Interviewer: We have a 71-residue minibinder and its target, a DUF3486 family protein from Pseudomonadota.

The target sequence is: MTDAIQQIVDNAPQTQQPEKAKPTPIGRLAFAEVDKALSECEKTIKTHSDTVKSKLAVNAAIPGNVLRELSRANAQKAKLVMRRIGLLMESGDQAALDMIDKLVKLKIAK

The starting binder is: MSIRELFNLFIEVLELADDNPDKEKEAFEIKNDMLEAIREVFGSGDREKFEKIMEEIEERLEDLRREVRRQ

Modelled complex:
């Protein structure tokens, strides 16, 4: 992309207007919505992770869109997990502590 | 600020930092420190230390939010 094209994008009316069905912000999702979104997100991660493994097994290039979608899905999962823990803590559910302990052990174990 | 509000602040910061890997990494580091502090307080019961760490977490997240909003 050239500088002229970027200037046109920057000066055009921003597509910050919501799409017709703008998704509910993750911070406002109810528990069942979070669990459904997590399930969908996990399926997306698995699909793209399996594609990566398949390409590596035959020394093929991994498509850039697969890597971008995987990165995006992992970030989405992180937000949904934090929302889920927050909801569990509001209800006094000890599962929140179990999730926190697991995340700390997996992410900070060095 | 409550733990729930801190979690929501993290979610907001990560959404704002969507296209910025360095800021996303900073957000994840703050999250990990926050979760470790929560786990530690349930083990030790040192609530004064916990509250101090949570204030630091809040400041770090608010600073990061301001940084990503400038972009």
């Amino acid at each position: 992309m050239t500088d002229a094209i970027q200037q046109i994008v920057d000066n055009a009316p921003q597509t910050q207007q919501p799409e017709k069905a703008k998704p509910t912000p993750i911070g406002r999702l109810a528990f069942a919505e979070v669990d459904k979104a997590l399930s969908e997100c996990e399926k997306t991660i698995k699909t793209h992770s399996d594609t990566v493994k398949s390409k590596l097994a035959v020394n093929a290039a991994i498509p850039g869109n697969v890597l971008r979608e995987l990165s995006r899905a992992n970030a989405q999962k992180a937000k949904l997990v934090m929302r889920r823990i927050g909801l569990l803590m509001e209800s006094g559910d000890q599962a929140a502590l179990d999730m926190i302990d697991k995340l700390v052990k997996l992410k900070i174990a060095k | 600020m409550s733990i729930r509000e801190l979690f929501n602040l993290f979610i907001e910061v990560l959404e704002l930092a969507d296209d910025n890997p360095d800021k996303e990494k900073e957000a994840f580091e703050i999250k990990n420190d926050m979760l470790e502090a929560i786990r530690e307080v349930f083990g030790s019961g040192d609530r004064e230390k916990f509250e101090k760490i949570m204030e630091e977490i809040e400041e770090r997240l608010e600073d990061l939010r301001r940084e990503v909003r400038r972009q």

How does it sit?

Designer: Two binder helices lie against a mostly helical site. The first runs along target residues Lys79 to Glu90. The second reaches target Met82 and the stretch from Leu97 to Lys107. Salt bridges join binder Arg4 to target Glu90 and binder Arg39 to target Asp101. All the structures and binding effects we discuss are computed, not measured.

Interviewer: The first trial makes three binder mutations: Arg4Ser, Ile11Val and Ala27Val. Arg4 pairs with target Glu90, Ile11 touches target Lys79, Met82 and Arg83, and Ala27 has no steady partner. Going by the predictions, would I regret ordering it?

Designer: Probably; predicted binding gets worse. No reliable pose emerges, so there are no new contacts to read. Valine may cover its patch less well than isoleucine, but the three mutations can't be separated.

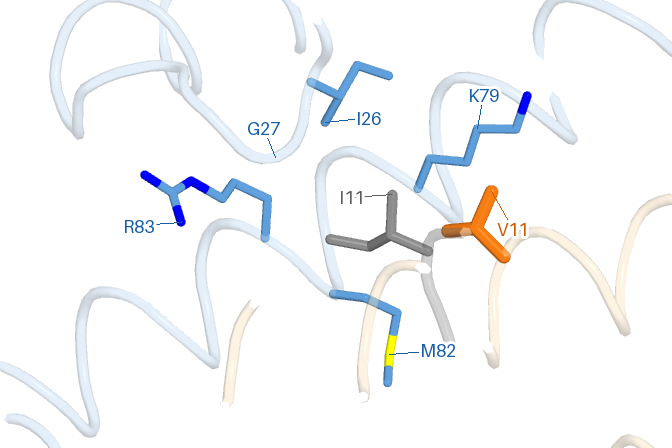
Ile11Val near target Lys79, Met82 and Arg83, with the old side chain gray, the new one orange and target residues blue. These views use one predicted model apiece and draw its polar contacts as dashes; the description keeps to bonds found in a majority of the models.

Interviewer: Next come Phe7Tyr, Lys31Gln and Arg39Met. Phe7 lies against target Met82, Ile85, Gly86 and Met89, Lys31 against Met82, and Arg39 against Asp101 and Val104. Briefly, how does predicted binding change?

Designer: It erodes, and the binder's placement is uncertain. Methionine can't form the salt bridge, and tyrosine brings a hydroxyl to a greasy patch; either could contribute.

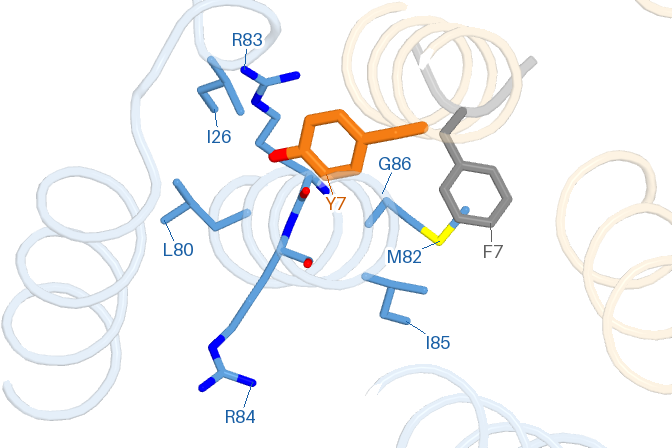
Phe7Tyr, overlaid on the earlier pose, near target Met82, Ile85 and Gly86.

Interviewer: Take Ile11Phe, Lys31Leu and Arg39Tyr, replacing the residues that meet target Lys79, Met82, Arg83, Asp101 and Val104. Where does that land relative to the current lead?

Designer: Below it in predicted binding, without a dependable pose. Two positive charges go and two rings arrive, so lost attraction and crowding are both plausible.

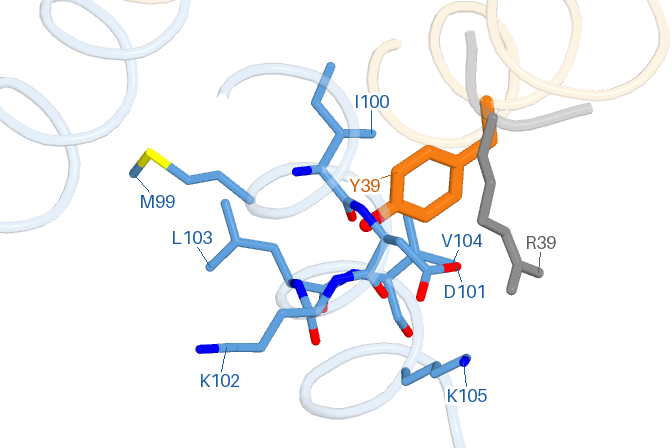
Arg39Tyr, overlaid on the earlier pose, near target Asp101 and Val104.

Interviewer: What about Arg4Pro, Leu14Phe and Arg39Glu? The arginines pair with target Glu90 and Asp101, and Leu14 touches target Lys79. Would I regret this one?

Designer: Probably; it's expected to bind worse, and its position is unresolved. Both salt bridges become impossible, and Glu39 might repel target Asp101.

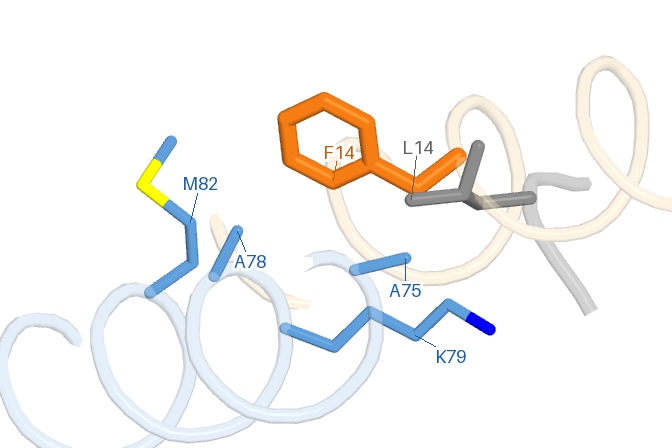
Leu14Phe beside target Ala75, Ala78, Lys79 and Met82.

Interviewer: Now Arg4Ser, Phe28Tyr and Ile38Met. Arg4 bridges to target Glu90, Phe28 rests on target Ala78, and Ile38 only grazes target Ile100. What happens?

Designer: Predicted binding gets a large boost, and this becomes the current lead. The pose shifts. Met38 reaches target Met89, while Tyr28 only brushes Ala78 and Lys110. Binder Ser4 and Ile3 form backbone hydrogen bonds with target Glu90, and binder Asn8 bonds to the backbone of target Gly27. Arg39 loses its packing against Asp101 and Val104. Perhaps the small serine lets the first helix settle closer while flexible methionine fills a hydrophobic gap, though no mutation can take sole credit.

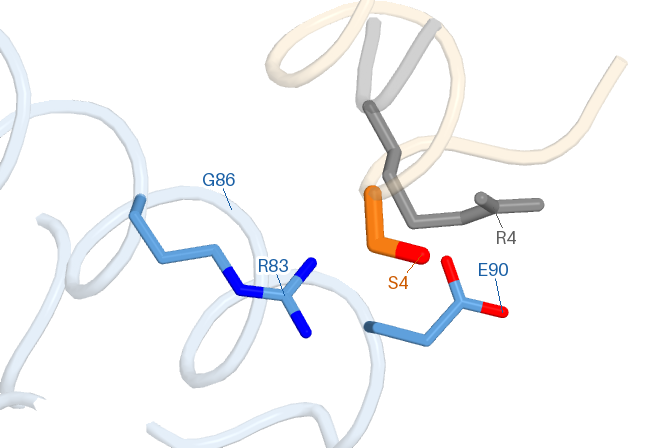
Arg4Ser beside target Arg83, Gly86 and Glu90.

Interviewer: Then Phe42Tyr alone. In this pose, Phe42 contacts target Met89, Gly92, Gln94 and Leu97. Where does the variant land?

Designer: Above the current lead in the predictions, so it takes over. Tyr42 keeps Met89 and Leu97. Elsewhere, binder Glu36 gains a salt bridge to target Lys107, and Arg39 regains Val104. The hydroxyl may suit the edge of this hydrophobic patch, but it shows no hydrogen bond to the target that would explain the gain.

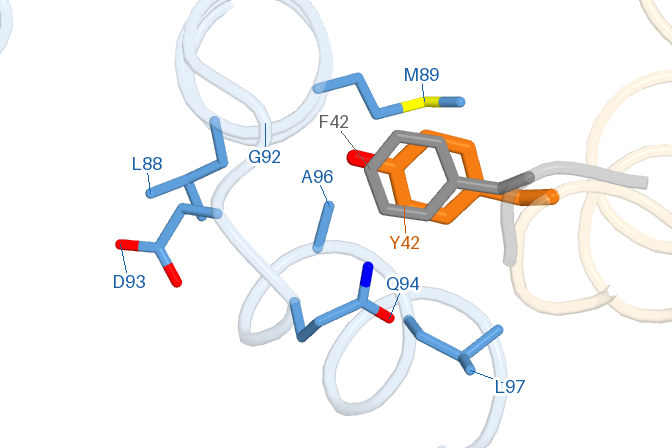
Phe42Tyr near target Met89, Gly92, Gln94 and Leu97.

Interviewer: Consider Ile11Val, Leu14Met and Glu15Asp. All three original residues touch target Lys79, and Ile11 also meets Ile26 and Arg83. Is that an order I'd regret?

Designer: Very probably; predicted binding is far worse, with no trustworthy pose. Reshaping three neighbours at once may undo the fit around Lys79.

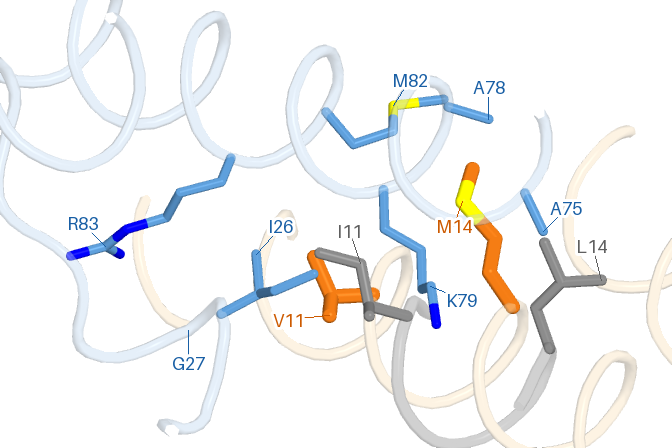
Ile11Val and Leu14Met near target Ile26, Lys79, Met82 and Arg83.

Interviewer: Next are Leu14Asp, Glu15Tyr and Tyr42Phe. Leu14 and Glu15 flank target Lys79, and Tyr42 covers target Met89 and Leu97. What's the effect, in short?

Designer: Predicted binding erodes sharply, and no clear pose forms. Tyr42Phe reverses an earlier gain. Aspartate also seems a poor substitute for leucine against the lysine's hydrocarbon stem.

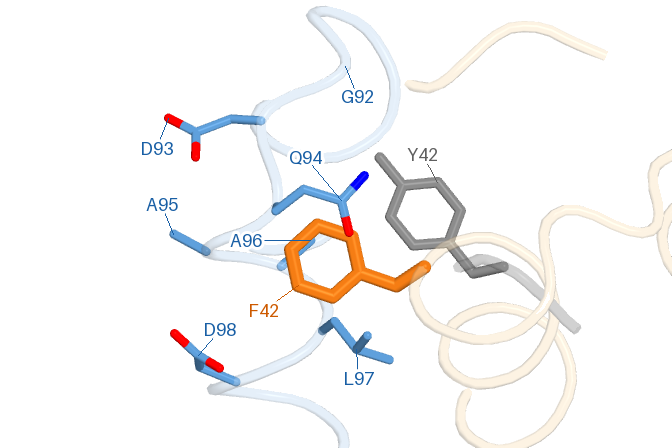
Tyr42Phe, overlaid on the earlier pose, near target Gly92, Gln94 and Leu97.

Interviewer: How about Ile11Val, Glu15Asp and Arg39Phe? Ile11 and Glu15 share target Lys79, while Arg39 touches target Ile100 and Val104 and pairs with Asp101. Above or below the current lead?

Designer: Far below, as modelled, and the binder can't be placed reliably. Shorter side chains beside Lys79 and the loss of Asp101's partner could weaken both helices' hold.

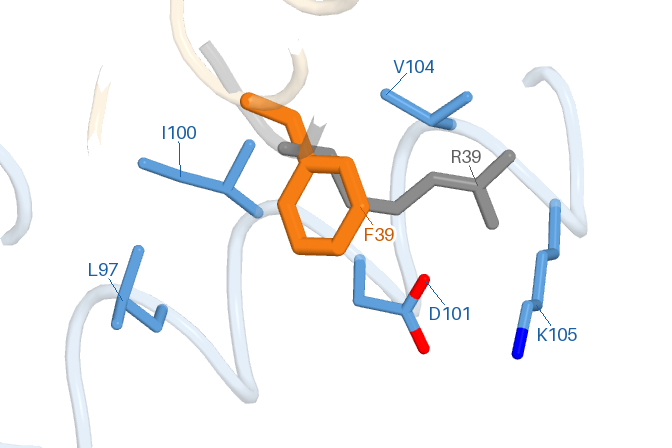
Arg39Phe near target Ile100, Asp101 and Val104.

Interviewer: Now just Leu14Met, at a leucine that touches target Lys79. Would I regret it?

Designer: Very probably; predicted binding gets much worse. Yet Met14 touches more, reaching target Ala78, Lys79 and Met82, and binder Asp18 gains a salt bridge to Lys79. Meanwhile, the hydrogen bonds from binder Ile3 to target Glu90 and from Asn8 to Gly27 disappear. My inference is that the longer side chain nudges the first helix out of its seat.

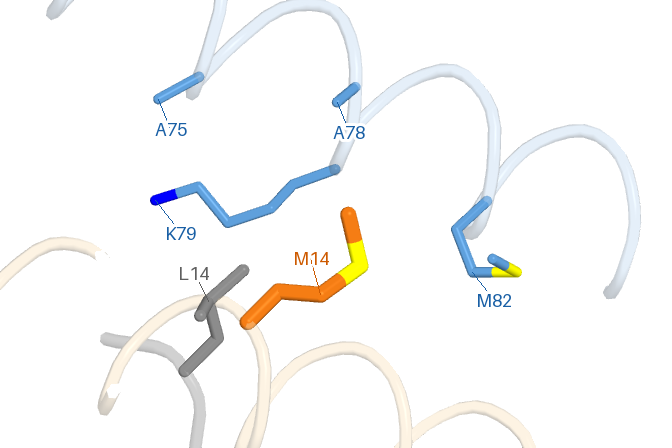
Leu14Met beside target Ala75, Ala78, Lys79 and Met82.

Interviewer: Next, Ile3Val, Phe7Ala and Glu36Gln. Ile3 touches target Met89 and has that backbone bond with Glu90. Phe7 spans target Met82, Ile85, Gly86 and Met89. Glu36 touches target Val104 and pairs with Lys107. Briefly, what do they do?

Designer: They boost predicted binding, and all three carry forward in the current lead. Val3 keeps only Met89, Ala7 only Met82, and Gln36 just skims Val104. However, Ser4 now meets target Gly86 and trades its backbone bond with Glu90 for another hydrogen bond to that residue, while binder Phe10 reaches target Ala78. Binder Asn8 loses a bond to Arg83, and Tyr28 loosens from Ala78. Less bulk may let the helix sit more snugly, though the mutations aren't tested separately.

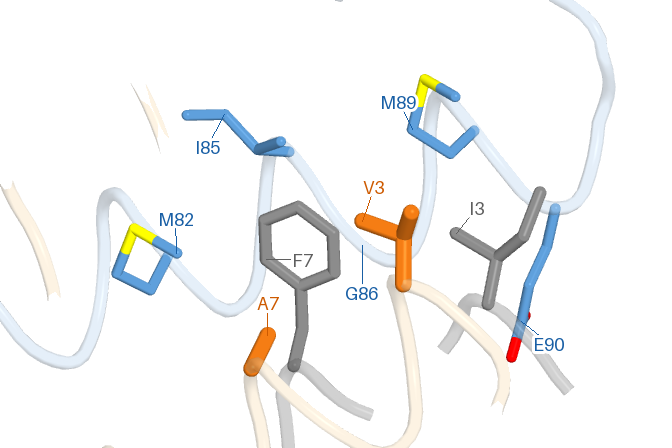
Phe7Ala and Ile3Val near target Met82, Ile85, Gly86, Met89 and Glu90.

Interviewer: Then Ala7Phe, Leu14Met and Arg39Phe. Ala7 touches target Met82, and Leu14 touches Ala75 and Lys79. Arg39 pairs with target Asp101 and touches Val104, close to the like-charged Lys105. Where does this land?

Designer: Far below the current lead in predicted binding, with no settled pose. Leu14Met is already costly alone, so we learn little about either phenylalanine.

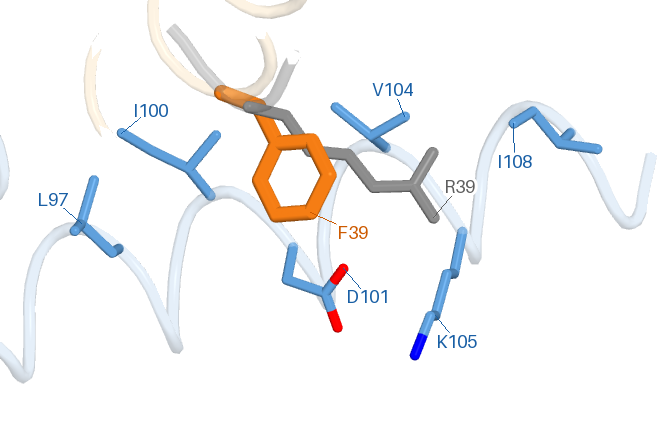
Arg39Phe, overlaid on the earlier pose, near target Asp101, Val104 and Lys105.

Interviewer: Try Ala7Phe, Ile11Val and Glu15Asp. Ala7 meets target Met82, Ile11 meets Ile26, Lys79 and Arg83, and Glu15 now forms a salt bridge with Lys79. Any cause for regret?

Designer: Very likely; expected binding falls a long way, and the pose is uncertain. Adding bulk at one turn and trimming the next two could upset how the helix lies.

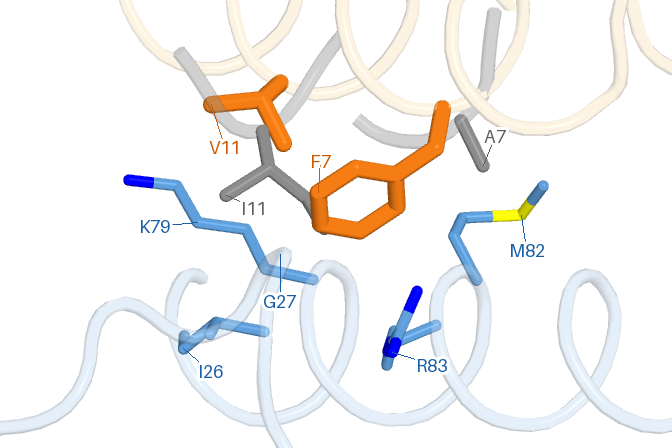
Ala7Phe and Ile11Val near target Ile26, Lys79, Met82 and Arg83.

Interviewer: And Glu15Asp by itself, changing that partner of target Lys79? Sum up its effect.

Designer: It erodes predicted binding severely, leaving no credible pose. Aspartate keeps the charge but is one methylene shorter, so reach probably matters for both pairing with the lysine and lying along it. This mutation could account for much of the loss in the earlier combinations containing it.

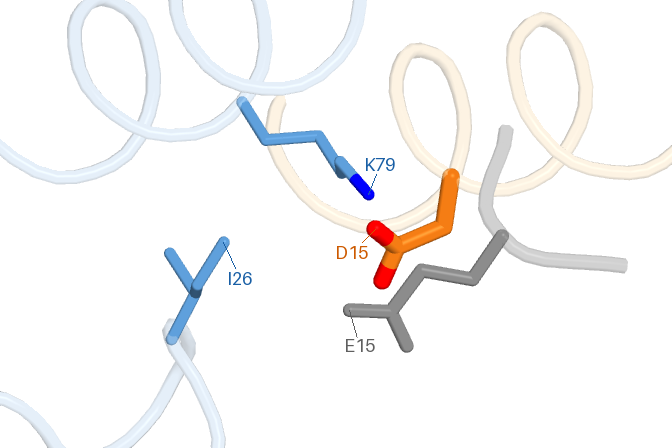
Glu15Asp, overlaid on the earlier pose, near target Ile26 and Lys79.

Interviewer: Now Val3Ile, Leu14Met and Glu15Asp. Val3 touches target Met89, Leu14 touches Ala75 and Lys79, and Glu15 pairs with Lys79. How does it compare with the current lead?

Designer: It's predicted to fall far below, with no reliable placement. Two of these mutations are each damaging alone, so Val3Ile can't be judged.

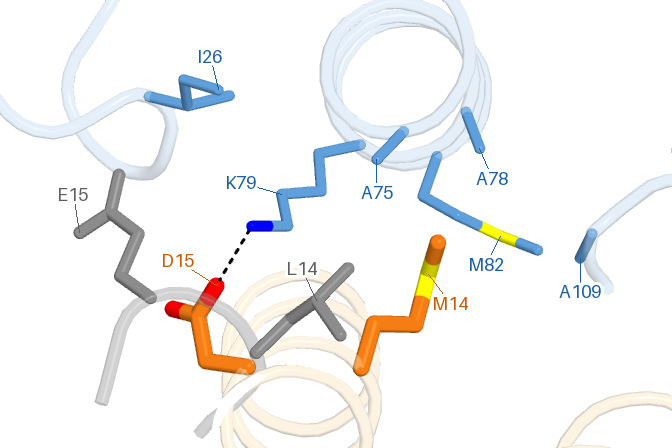
Leu14Met and Glu15Asp near target Ala75, Ala78 and Lys79.

Interviewer: Next are Ala7Phe, Ile11Val and Asn32Asp. Ala7 contacts target Met82, Ile11 contacts Ile26, Lys79 and Arg83, and Asn32 contacts Lys107. Would I regret ordering it?

Designer: Probably; predicted binding gets worse, though a pose holds. Phe7 recovers target Ile85, Gly86 and Met89, but Val11 loses Arg83, and Asp32 finds no steady partner, despite the lysine's opposite charge. Ser4 reverts to its backbone bond and leaves Gly86, and Phe10 leaves Ala78. That reversal fits the idea that a ring at position 7 props the helix up, without proving it.

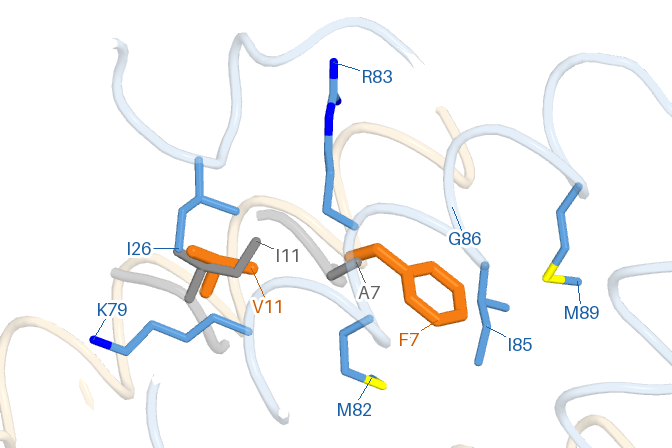
Ile11Val and Ala7Phe near target Ile26, Lys79, Met82, Arg83 and Met89.

Interviewer: What about Glu15Leu, Asn32Asp and Met38Gln? Glu15 pairs with target Lys79, Asn32 touches Lys107, and Met38 rests against Met89 and Ile100. In brief, what changes?

Designer: Predicted binding erodes greatly, and the pose is unresolved. Leucine can't make the salt bridge, and glutamine puts a polar amide in a hydrophobic spot. Both are plausible causes.

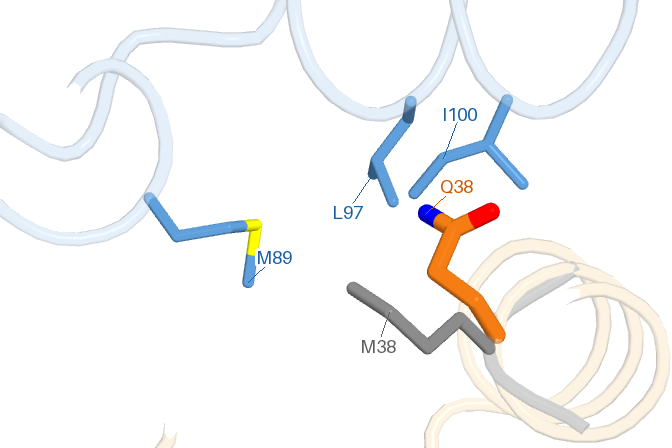
Met38Gln, overlaid on the earlier pose, near target Met89, Leu97 and Ile100.

Interviewer: Take Glu15Arg, Tyr28Asn and Asn32Tyr. Glu15 pairs with target Lys79, Tyr28 lightly brushes Asn74, Ala75 and Ala78, and Asn32 touches Lys107. Where does it land?

Designer: Far below the current lead in the predictions, without a dependable pose. Arginine would set a positive charge beside Lys79, which is my main suspect, although the other mutations may contribute.

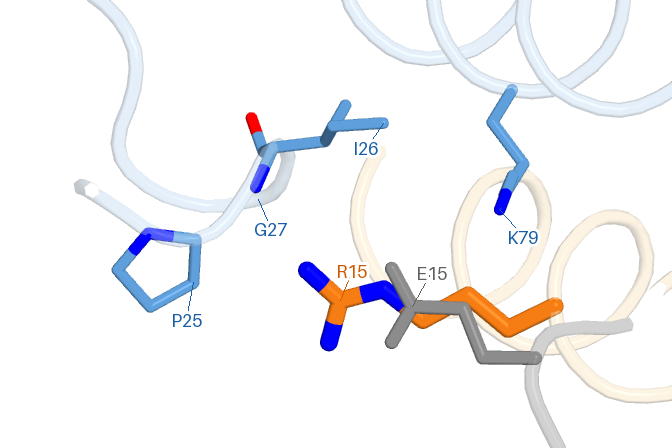
Glu15Arg, overlaid on the earlier pose, near target Ile26, Gly27 and Lys79.

Interviewer: Which design comes out best overall?

Designer: The one carrying Ile3Val, Arg4Ser, Phe7Ala, Phe28Tyr, Glu36Gln, Ile38Met and Phe42Tyr. It's predicted to bind far better than the start, with a confidently modelled interface.

Its sequence is: MSVSELANLFIEVLELADDNPDKEKEAYEIKNDMLQAMREVYGSGDREKFEKIMEEIEERLEDLRREVRRQ

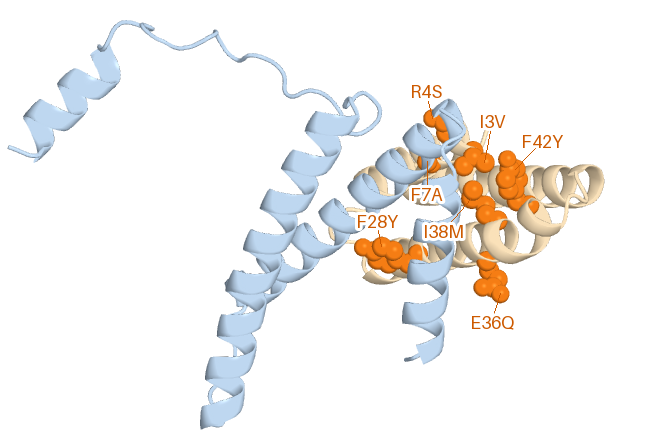
The whole final complex, with the target pale blue, the binder pale orange and side chains that differ from the start as orange spheres.

Interviewer: So what does this target want from a binder?

Designer: The predictions favor a close fit around target Lys79, from binder Ile11, Leu14 and Glu15. Leucine at 14 and glutamate at 15 have the firmest support, since even conservative single mutations cost heavily.

They also favor hydrophobic cover for target Met82, Met89, Leu97 and Ile100, supplied by binder Phe10, Met34, Leu35, Met38 and Tyr42. Tyrosine beats phenylalanine at 42 in a direct comparison. Small residues at binder positions 3, 4 and 7 appear to suit the stretch from target Met82 to Glu90, with Ser4 providing a hydrogen bond, and Arg39 is worth keeping opposite Asp101. Those preferences rest on combined mutations.

The predictions argue against shortening or reversing the charged side chain at 15, using methionine at 14 and, less certainly, restoring bulk at 7 or making 38 polar. Above all, avoid judging a side chain by how much it touches, because its extra contacts may cost the rest of the helix its fit.